# Substitutions in a nanobody against antibiotic biosynthesis monooxygenase

The target is antibiotic biosynthesis monooxygenase from Pseudomonadota.

Target sequence: MFLAMNRFQVIKDKAGDFEAMWLGRDSDLPNNPGFVEFRLLRGPEHEDYILYASHTFWESEADFVTWTKSESFRKAHKNAGKASDPVTIGHPNFESFETLQTIGKSGG

Starting nanobody, numbered sequentially: EVQLVESGGGLVQPGRSLTLSCAASGFSVSSYVMGWYRQAPGKQRELVAAISNLGTLYADSVKGRFTISRDNAKNSIYLQMNSLRPEDTALYYCAALDIFELSAYWGQGTQVTVSS

Computed backbone of the complex, before any changes:
């Protein structure tokens, strides 16, 4: 199983705005081949930001790559924006992981 | 160029209704999370309502009284404000929230004053 993770340094007084943006996530995400699970996570507060993360589990890296190509194509145009107001400090940090071990709840 | 133009603000008595409009240009409202924010004097700007293809979100203080809606053909969003209270007095902003760029775009605002 492949984990795609983004870590976000969210500006503290814009945390509500960041969370509201997730109403705009891809509504077809769960229908993509190989999709397993998505989680949006609120992490600890730091001096200048609040840590957030998105976790998307895929059956394979290839399934993830296929999804990213379709997502980028659909959403590549719209922003002629001049006076945008960022809700994060810098860009998300993308990280990916191959699952080596999974331990489920006992009795399942 | 992205532009958001609010209208429909004014002076109204408590308990009355008002409808705000926001006309968007340079992008499609159906491609973004669209929102209404408000800022009262001396306070931080707060999210009032948001709408996307996935649904709607409301601040607790306006649930049951305010309704956000969207007209894709007119590329506009609306805020129906019912049972208005003096604490609803604020400058109301239309916003487009861009999850892809993690940024917001703002209109100039329209004033709503709820007073006897």
């Amino acid at each position: 199983m492949f984990l795609a993770m983004n870590r976000f340094q969210v500006i503290k007084d814009k945390a509500g705005d960041f969370e509201a943006m997730w109403l705009g996530r891809d509504s077809d995400l769960p229908n993509n081949p190989g999709f397993v699970e998505f989680r949006l996570l609120r992490g600890p507060e730091h001096e200048d930001y609040i840590l957030y993360a998105s976790h998307t589990f895929w059956e394979s890296e290839a399934d993830f790559v296929t999804w990213t190509k379709s997502e980028s194509f659909r959403k590549a145009h719209k922003n002629a924006g001049k006076a945008s107001d960022p809700v994060t400090i810098g860009h998300p940090n993308f990280e990916s992981f191959e699952t080596l071990q999974t331990i489920g709840k006992s009795g399942g | 160029e992205v532009q958001l133009v609010e209208s429909g603000g004014g002076l109204v008595q408590p308990g009355r209704s008002l409808t705000l409009s926001c006309a968007a240009s340079g992008f499609s409202v159906s491609s973004y999370v669209m929102g209404w924010y408000r800022q009262a004097p001396g306070k931080q700007r707060e999210l009032v309502a948001a709408i996307s293809n996935l649904g709607t979100l409301y601040a607790d203080s306006v649930k049951g009284r305010f309704t956000i809606s969207r007209d894709n053909a007119k590329n506009s969003i609306y805020l129906q404000m019912n049972s208005l209270r003096p604490e609803d007095t604020a400058l109301y902003y239309c916003a487009a929230l861009d999850i892809f760029e993690l940024s917001a775009y703002w209109g100039q605002g329209t004033q709503v004053t709820v007073s006897s």

All structures and binding effects described here are predicted by computation, and none is measured.

## Trial 1: L102V/Y105W

Problem: With the starting nanobody as the template, does L102V/Y105W make the binder–target association less stable?

Solution: Yes, association is predicted to become far less stable. In the template's CDR3, L102 nestles against target F8, F18, T88 and P92 and shares a backbone hydrogen bond with target V87, while binder Y105 meets target S84. The variant cannot be placed reliably. Valine may be too short for this largely hydrophobic pocket, but either substitution could be responsible.

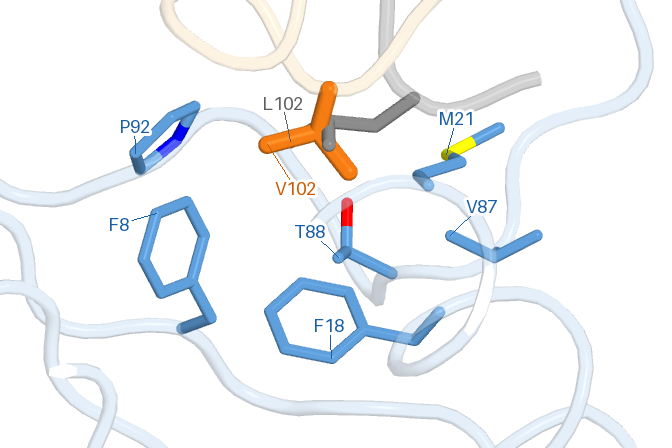
L102V near target F8, F18, T88 and P92, with the old side chain gray, the new one orange and target residues blue. Throughout, dashed lines are the polar contacts of just the one model drawn; the description keeps to bonds found in a majority of the models.

## Trial 2: A104V/Y105G

Problem: Is A104V/Y105G an upgrade?

Solution: No, it is a large predicted downgrade. In CDR3, A104 forms a backbone hydrogen bond with target D85, and Y105 rests on target S84. No dependable binding mode emerges for the variant. Glycine removes the ring and may loosen the loop, though its effect cannot be separated from valine's.

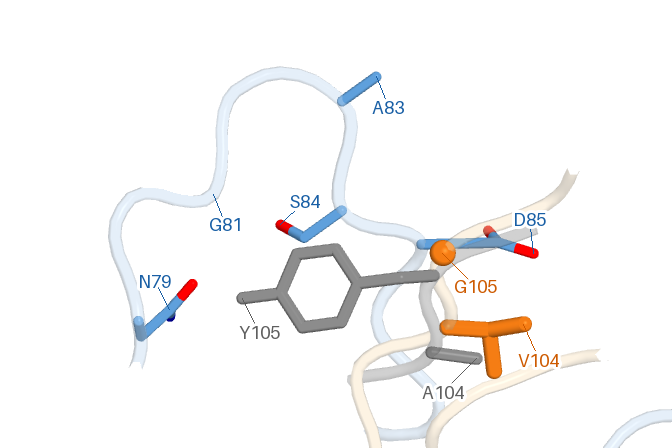
A104V/Y105G laid onto the template's pose, beside target G81, S84 and D85.

## Trial 3: S103N

Problem: Is binding to the target worse or better with S103N?

Solution: Worse, according to the prediction. S103 in CDR3 only grazes target M21 and the loop from S84 to V87, and the variant's placement is uncertain. Such light contacts do not explain the loss.

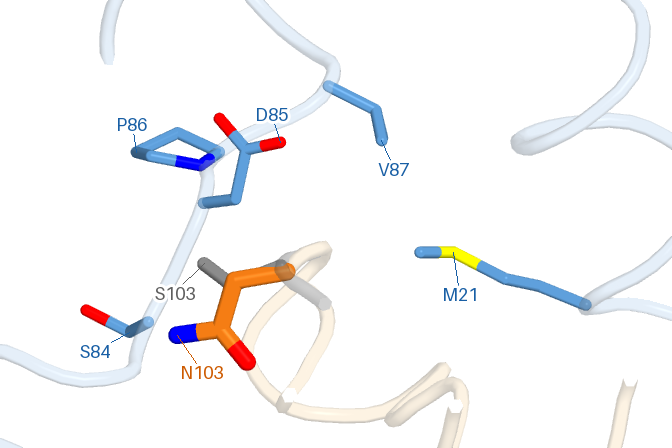
S103N beside target M21, S84, D85, P86 and V87.

## Trial 4: L54R/L102A

Problem: Can I order L54R/L102A without worrying about losing binding?

Solution: No, binding is expected to drop sharply. L54 in CDR2 lies against target L23, R25 and S27, while L102 occupies the pocket at target F8 and F18. The variant yields no trustworthy complex. Alanine probably underfills the pocket, and arginine may be repelled by target R25.

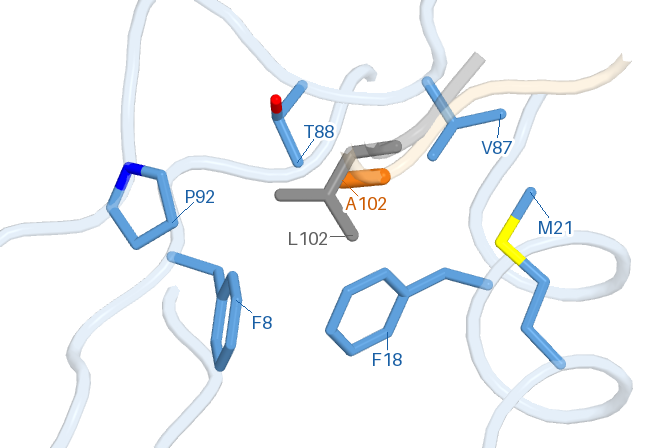
L102A among target F8, F18, T88 and P92.

## Trial 5: L57I/L102W

Problem: Does L57I/L102W make the association less stable?

Solution: No, the modelled association becomes more stable. W102 keeps leucine's pocket contacts and backbone hydrogen bond, and also reaches target M21 and W22. In CDR2, I57 settles against target A20 and L23, where leucine only brushed L23. Elsewhere, binder F100 gains contact with target R74 and K78, and binder E101 forms a salt bridge with target K75.

The broad indole ring plausibly fills the pocket more completely, although neither substitution can take sole credit. This variant becomes the template.

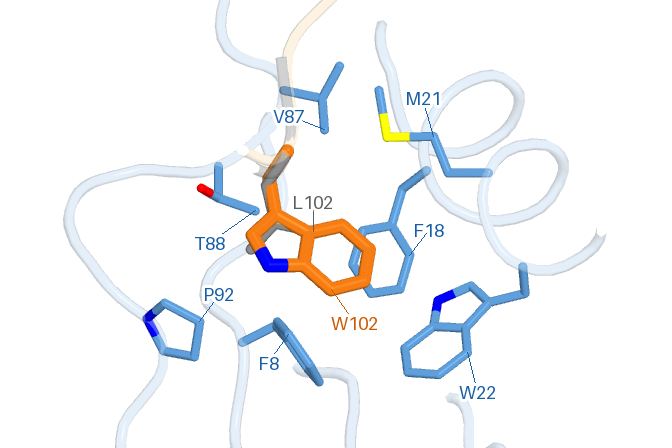
L102W among target F8, F18, M21, W22, T88 and P92.

## Trial 6: I99L

Problem: Is I99L an upgrade?

Solution: No, it is computed to be a steep downgrade. Both side chains at this CDR3 position touch target M21, W22, G24 and R25, so the contacts alone offer no explanation. Isoleucine branches closer to the backbone, which may matter for the fit or the loop's shape.

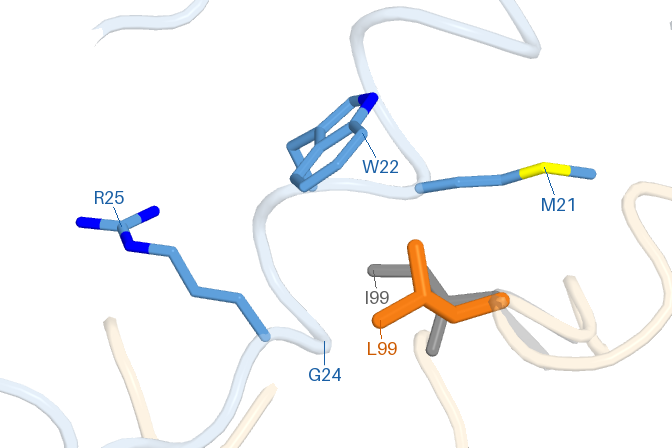
I99L against target M21, W22, G24 and R25.

## Trial 7: S31E/F100Y

Problem: Is binding worse or better with S31E/F100Y?

Solution: Predicted binding is worse. In CDR1, E31 keeps serine's backbone hydrogen bond to target K78 but loses the packing against it. In CDR3, Y100 retains phenylalanine's contacts with target E71, K75 and K78 but not R74. Either loss may contribute, and the added negative charge finds no salt bridge in return.

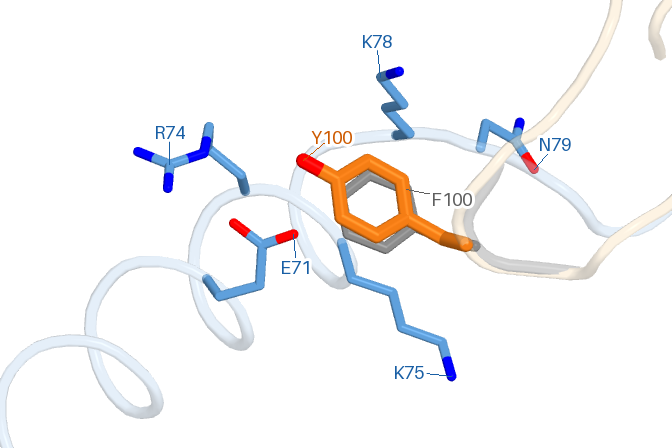
F100Y beside target E71, R74, K75 and K78.

## Trial 8: S31W/E101T

Problem: Can I order S31W/E101T without risking weaker binding?

Solution: Yes, binding is expected to hold roughly steady. W31 still touches target K78 but lacks serine's backbone hydrogen bond to it. T101 gives up the salt bridge to target K75 and merely skims target A83, while binder F100 loses target E71. These interactions may be dispensable, or the tryptophan may compensate. The template is unchanged.

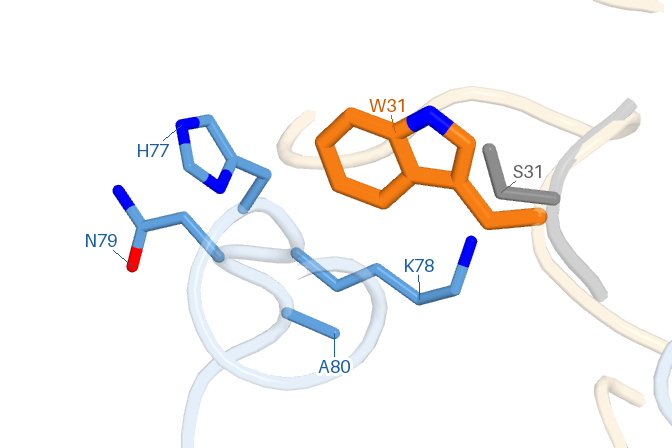
S31W near target H77, K78, N79 and A80.

## Trial 9: L54R

Problem: Does L54R make the complex less stable?

Solution: Yes, its predicted stability falls. Arginine preserves leucine's contacts with target L23, R25 and S27, but brings a positive charge close to that of R25. Repulsion is the likely cost, suggesting that an uncharged side chain suits this spot.

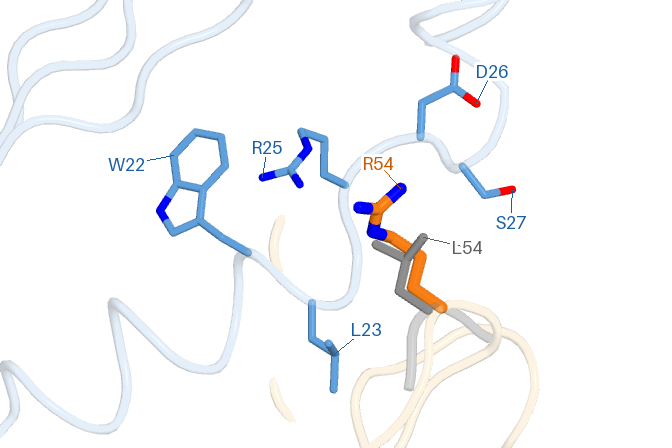
L54R next to target L23, R25 and S27.

## Trial 10: L97G/A104W

Problem: Is L97G/A104W an upgrade?

Solution: No, the prediction is a major downgrade. L97 in CDR3 covers target A20 and M21, whereas glycine hardly reaches M21. W104 keeps the backbone bond to target D85 and adds contact with D17 and M21. Binder V2 also gains target N79, but binder E101 loses its salt bridge to target K75. A cavity left by leucine could outweigh the gains, or tryptophan could be too bulky.

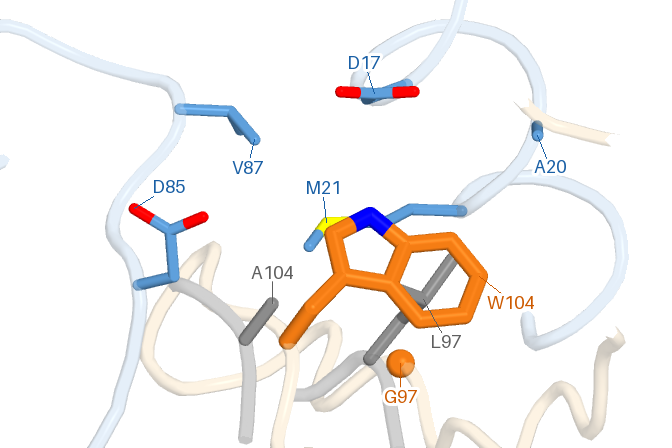
L97G/A104W facing target D17, A20, M21 and D85.

## Trial 11: F100V/A104R

Problem: Is binding worse or better with F100V/A104R?

Solution: Neither; modelled binding is about the same. R104 keeps the backbone bond, forms salt bridges with target D17 and D85, and touches target V87 and the like-charged K14. V100 retains only target K75 among phenylalanine's partners. Binder L97 loses target A20, and binder I99 trades target W22 and R25 for K75. The new attractions may simply offset the lost packing, and the template stays.

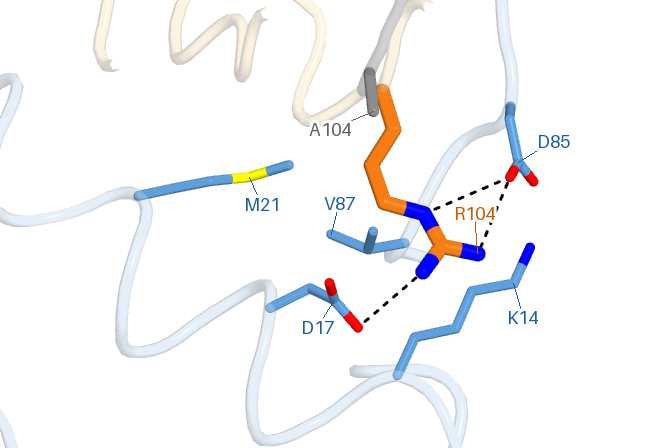
A104R among target K14, D17, D85 and V87.

## Trial 12: W102A

Problem: Can I order W102A without worrying about losing binding?

Solution: No, predicted binding drops severely. Tryptophan spans target F8, F18, M21, W22, T88 and P92, and with alanine the nanobody has no reliable placement. This lone substitution shows how much the design depends on that side chain, presumably because a methyl group leaves the pocket nearly empty.

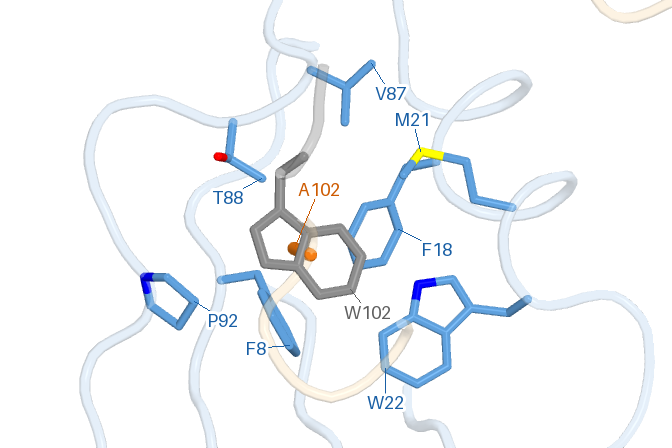
W102A among target F8, F18, M21, W22, T88 and P92.

## Trial 13: A104I

Problem: Does A104I make the association less stable?

Solution: No, it is predicted to become more stable. Isoleucine preserves alanine's backbone hydrogen bond with target D85 and adds packing against target D17, M21 and V87. The larger side chain probably buries nonpolar surface between the target's helix and its neighbouring loop. A104I joins the template.

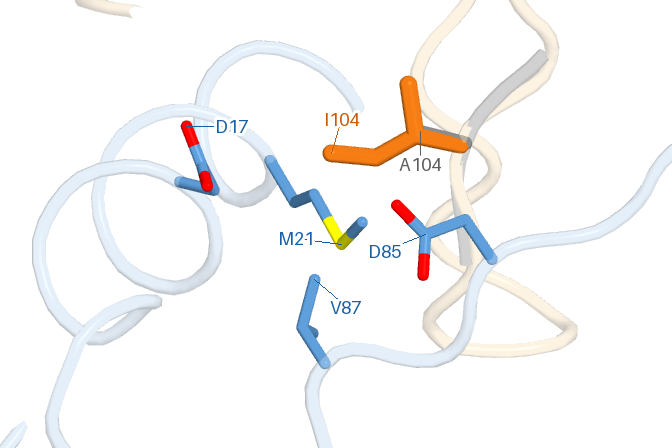
A104I among target D17, M21, D85 and V87.

## Trial 14: V33W

Problem: Is V33W an upgrade?

Solution: No, it is modelled as a severe downgrade. V33 in CDR1 sits against target M21 and L23, and the variant finds no convincing docked arrangement. There is probably too little room here for an indole ring.

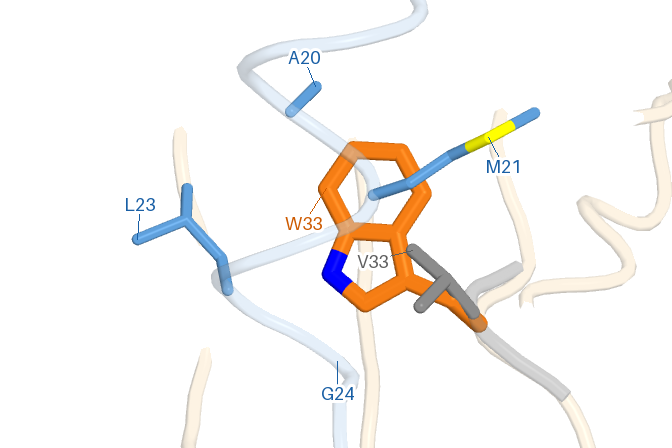
V33W beside target A20, M21, L23 and G24.

## Trial 15: F100G/S103D

Problem: Is binding worse or better with F100G/S103D?

Solution: Much worse, by prediction. Glycine abandons the ring's contacts with target E71, R74, K75 and K78, and only brushes H77. Where serine made glancing contact, D103 presses against target S84, D85 and P86, hydrogen bonding to S84 and the D85 backbone. Meanwhile, binder D98 loses a salt bridge with target K78, and binder Y105 loses contact with target G81.

Glycine may slacken CDR3, or burying aspartate's charge may cost more than its bonds repay.

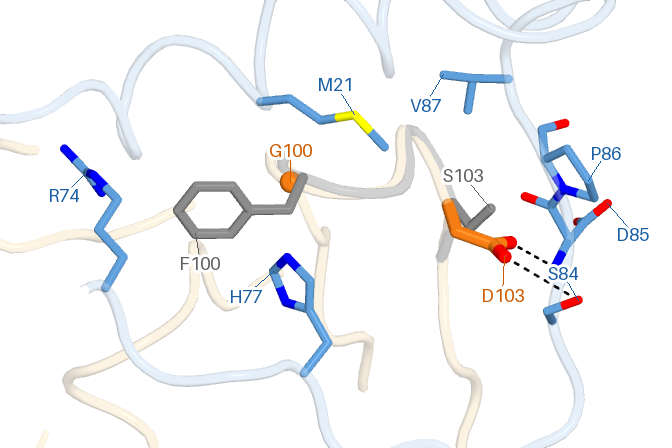
F100G/S103D near target R74, H77, S84, D85 and P86.

## Trial 16: I57F/W102T

Problem: Can I order I57F/W102T without risking weaker binding?

Solution: No, a large drop in binding is expected. T102 still meets target F8, F18 and T88, keeps the backbone bond to V87 and adds a hydrogen bond to T88, but no longer reaches M21, W22 or P92. F57 keeps target L23 and loses A20. Binder L54 and I99 lose target L23 and G24 respectively, and binder D98 loses its salt bridge. A polar bond seems a poor exchange for a filled pocket, though I57F may share the blame.

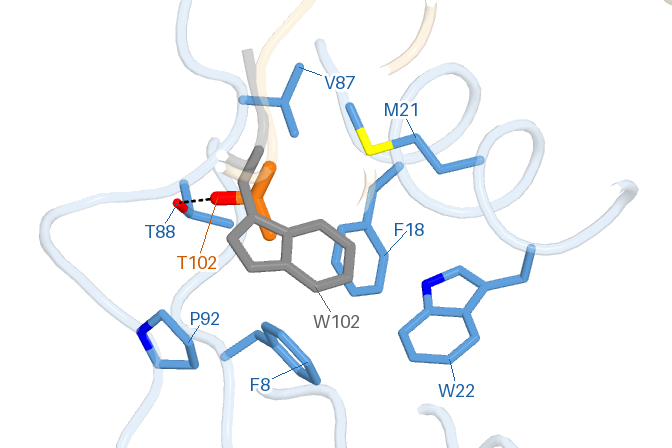
W102T among target F8, F18, M21, W22, V87 and T88.

## The final design: L57I/L102W/A104I

The best design in the series carries L57I/L102W/A104I. It has a confidently modelled interface and is predicted to bind far better than the starting nanobody.

Final sequence: EVQLVESGGGLVQPGRSLTLSCAASGFSVSSYVMGWYRQAPGKQRELVAAISNLGTIYADSVKGRFTISRDNAKNSIYLQMNSLRPEDTALYYCAALDIFEWSIYWGQGTQVTVSS

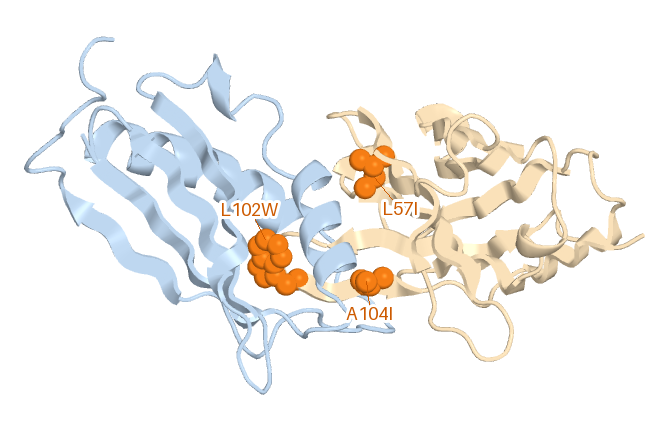
The whole final complex, with the target pale blue, the binder pale orange and the L57I/L102W/A104I side chains as orange spheres.

## What this target wants from a binder

The predictions favor a large hydrophobic side chain at binder position 102, with tryptophan filling the pocket around target F8, F18 and W22. They also favor isoleucine at 104, against target D17, M21 and V87. Backbone hydrogen bonds from these two positions tie CDR3 to target V87 and D85.

Along target A20 to S27, the preferred design uses aliphatic side chains: compact V33, uncharged L54, I57, L97 and, specifically, isoleucine at 99. Binder F100 lays its ring along the target helix bearing E71, R74 and K75, although valine is tolerated alongside A104R. Polar support comes from binder D98, Y37 and W106, which pair with target K78, D17 and D85 respectively.

The predictions argue against a small residue at binder position 102, tryptophan at 33, arginine at 54, leucine at 99 and asparagine at 103. Glycine at 97, 100 or 105 also looks risky, though each appears only alongside a second substitution. Overall, they favor adding nonpolar contact while preserving the packing already in place.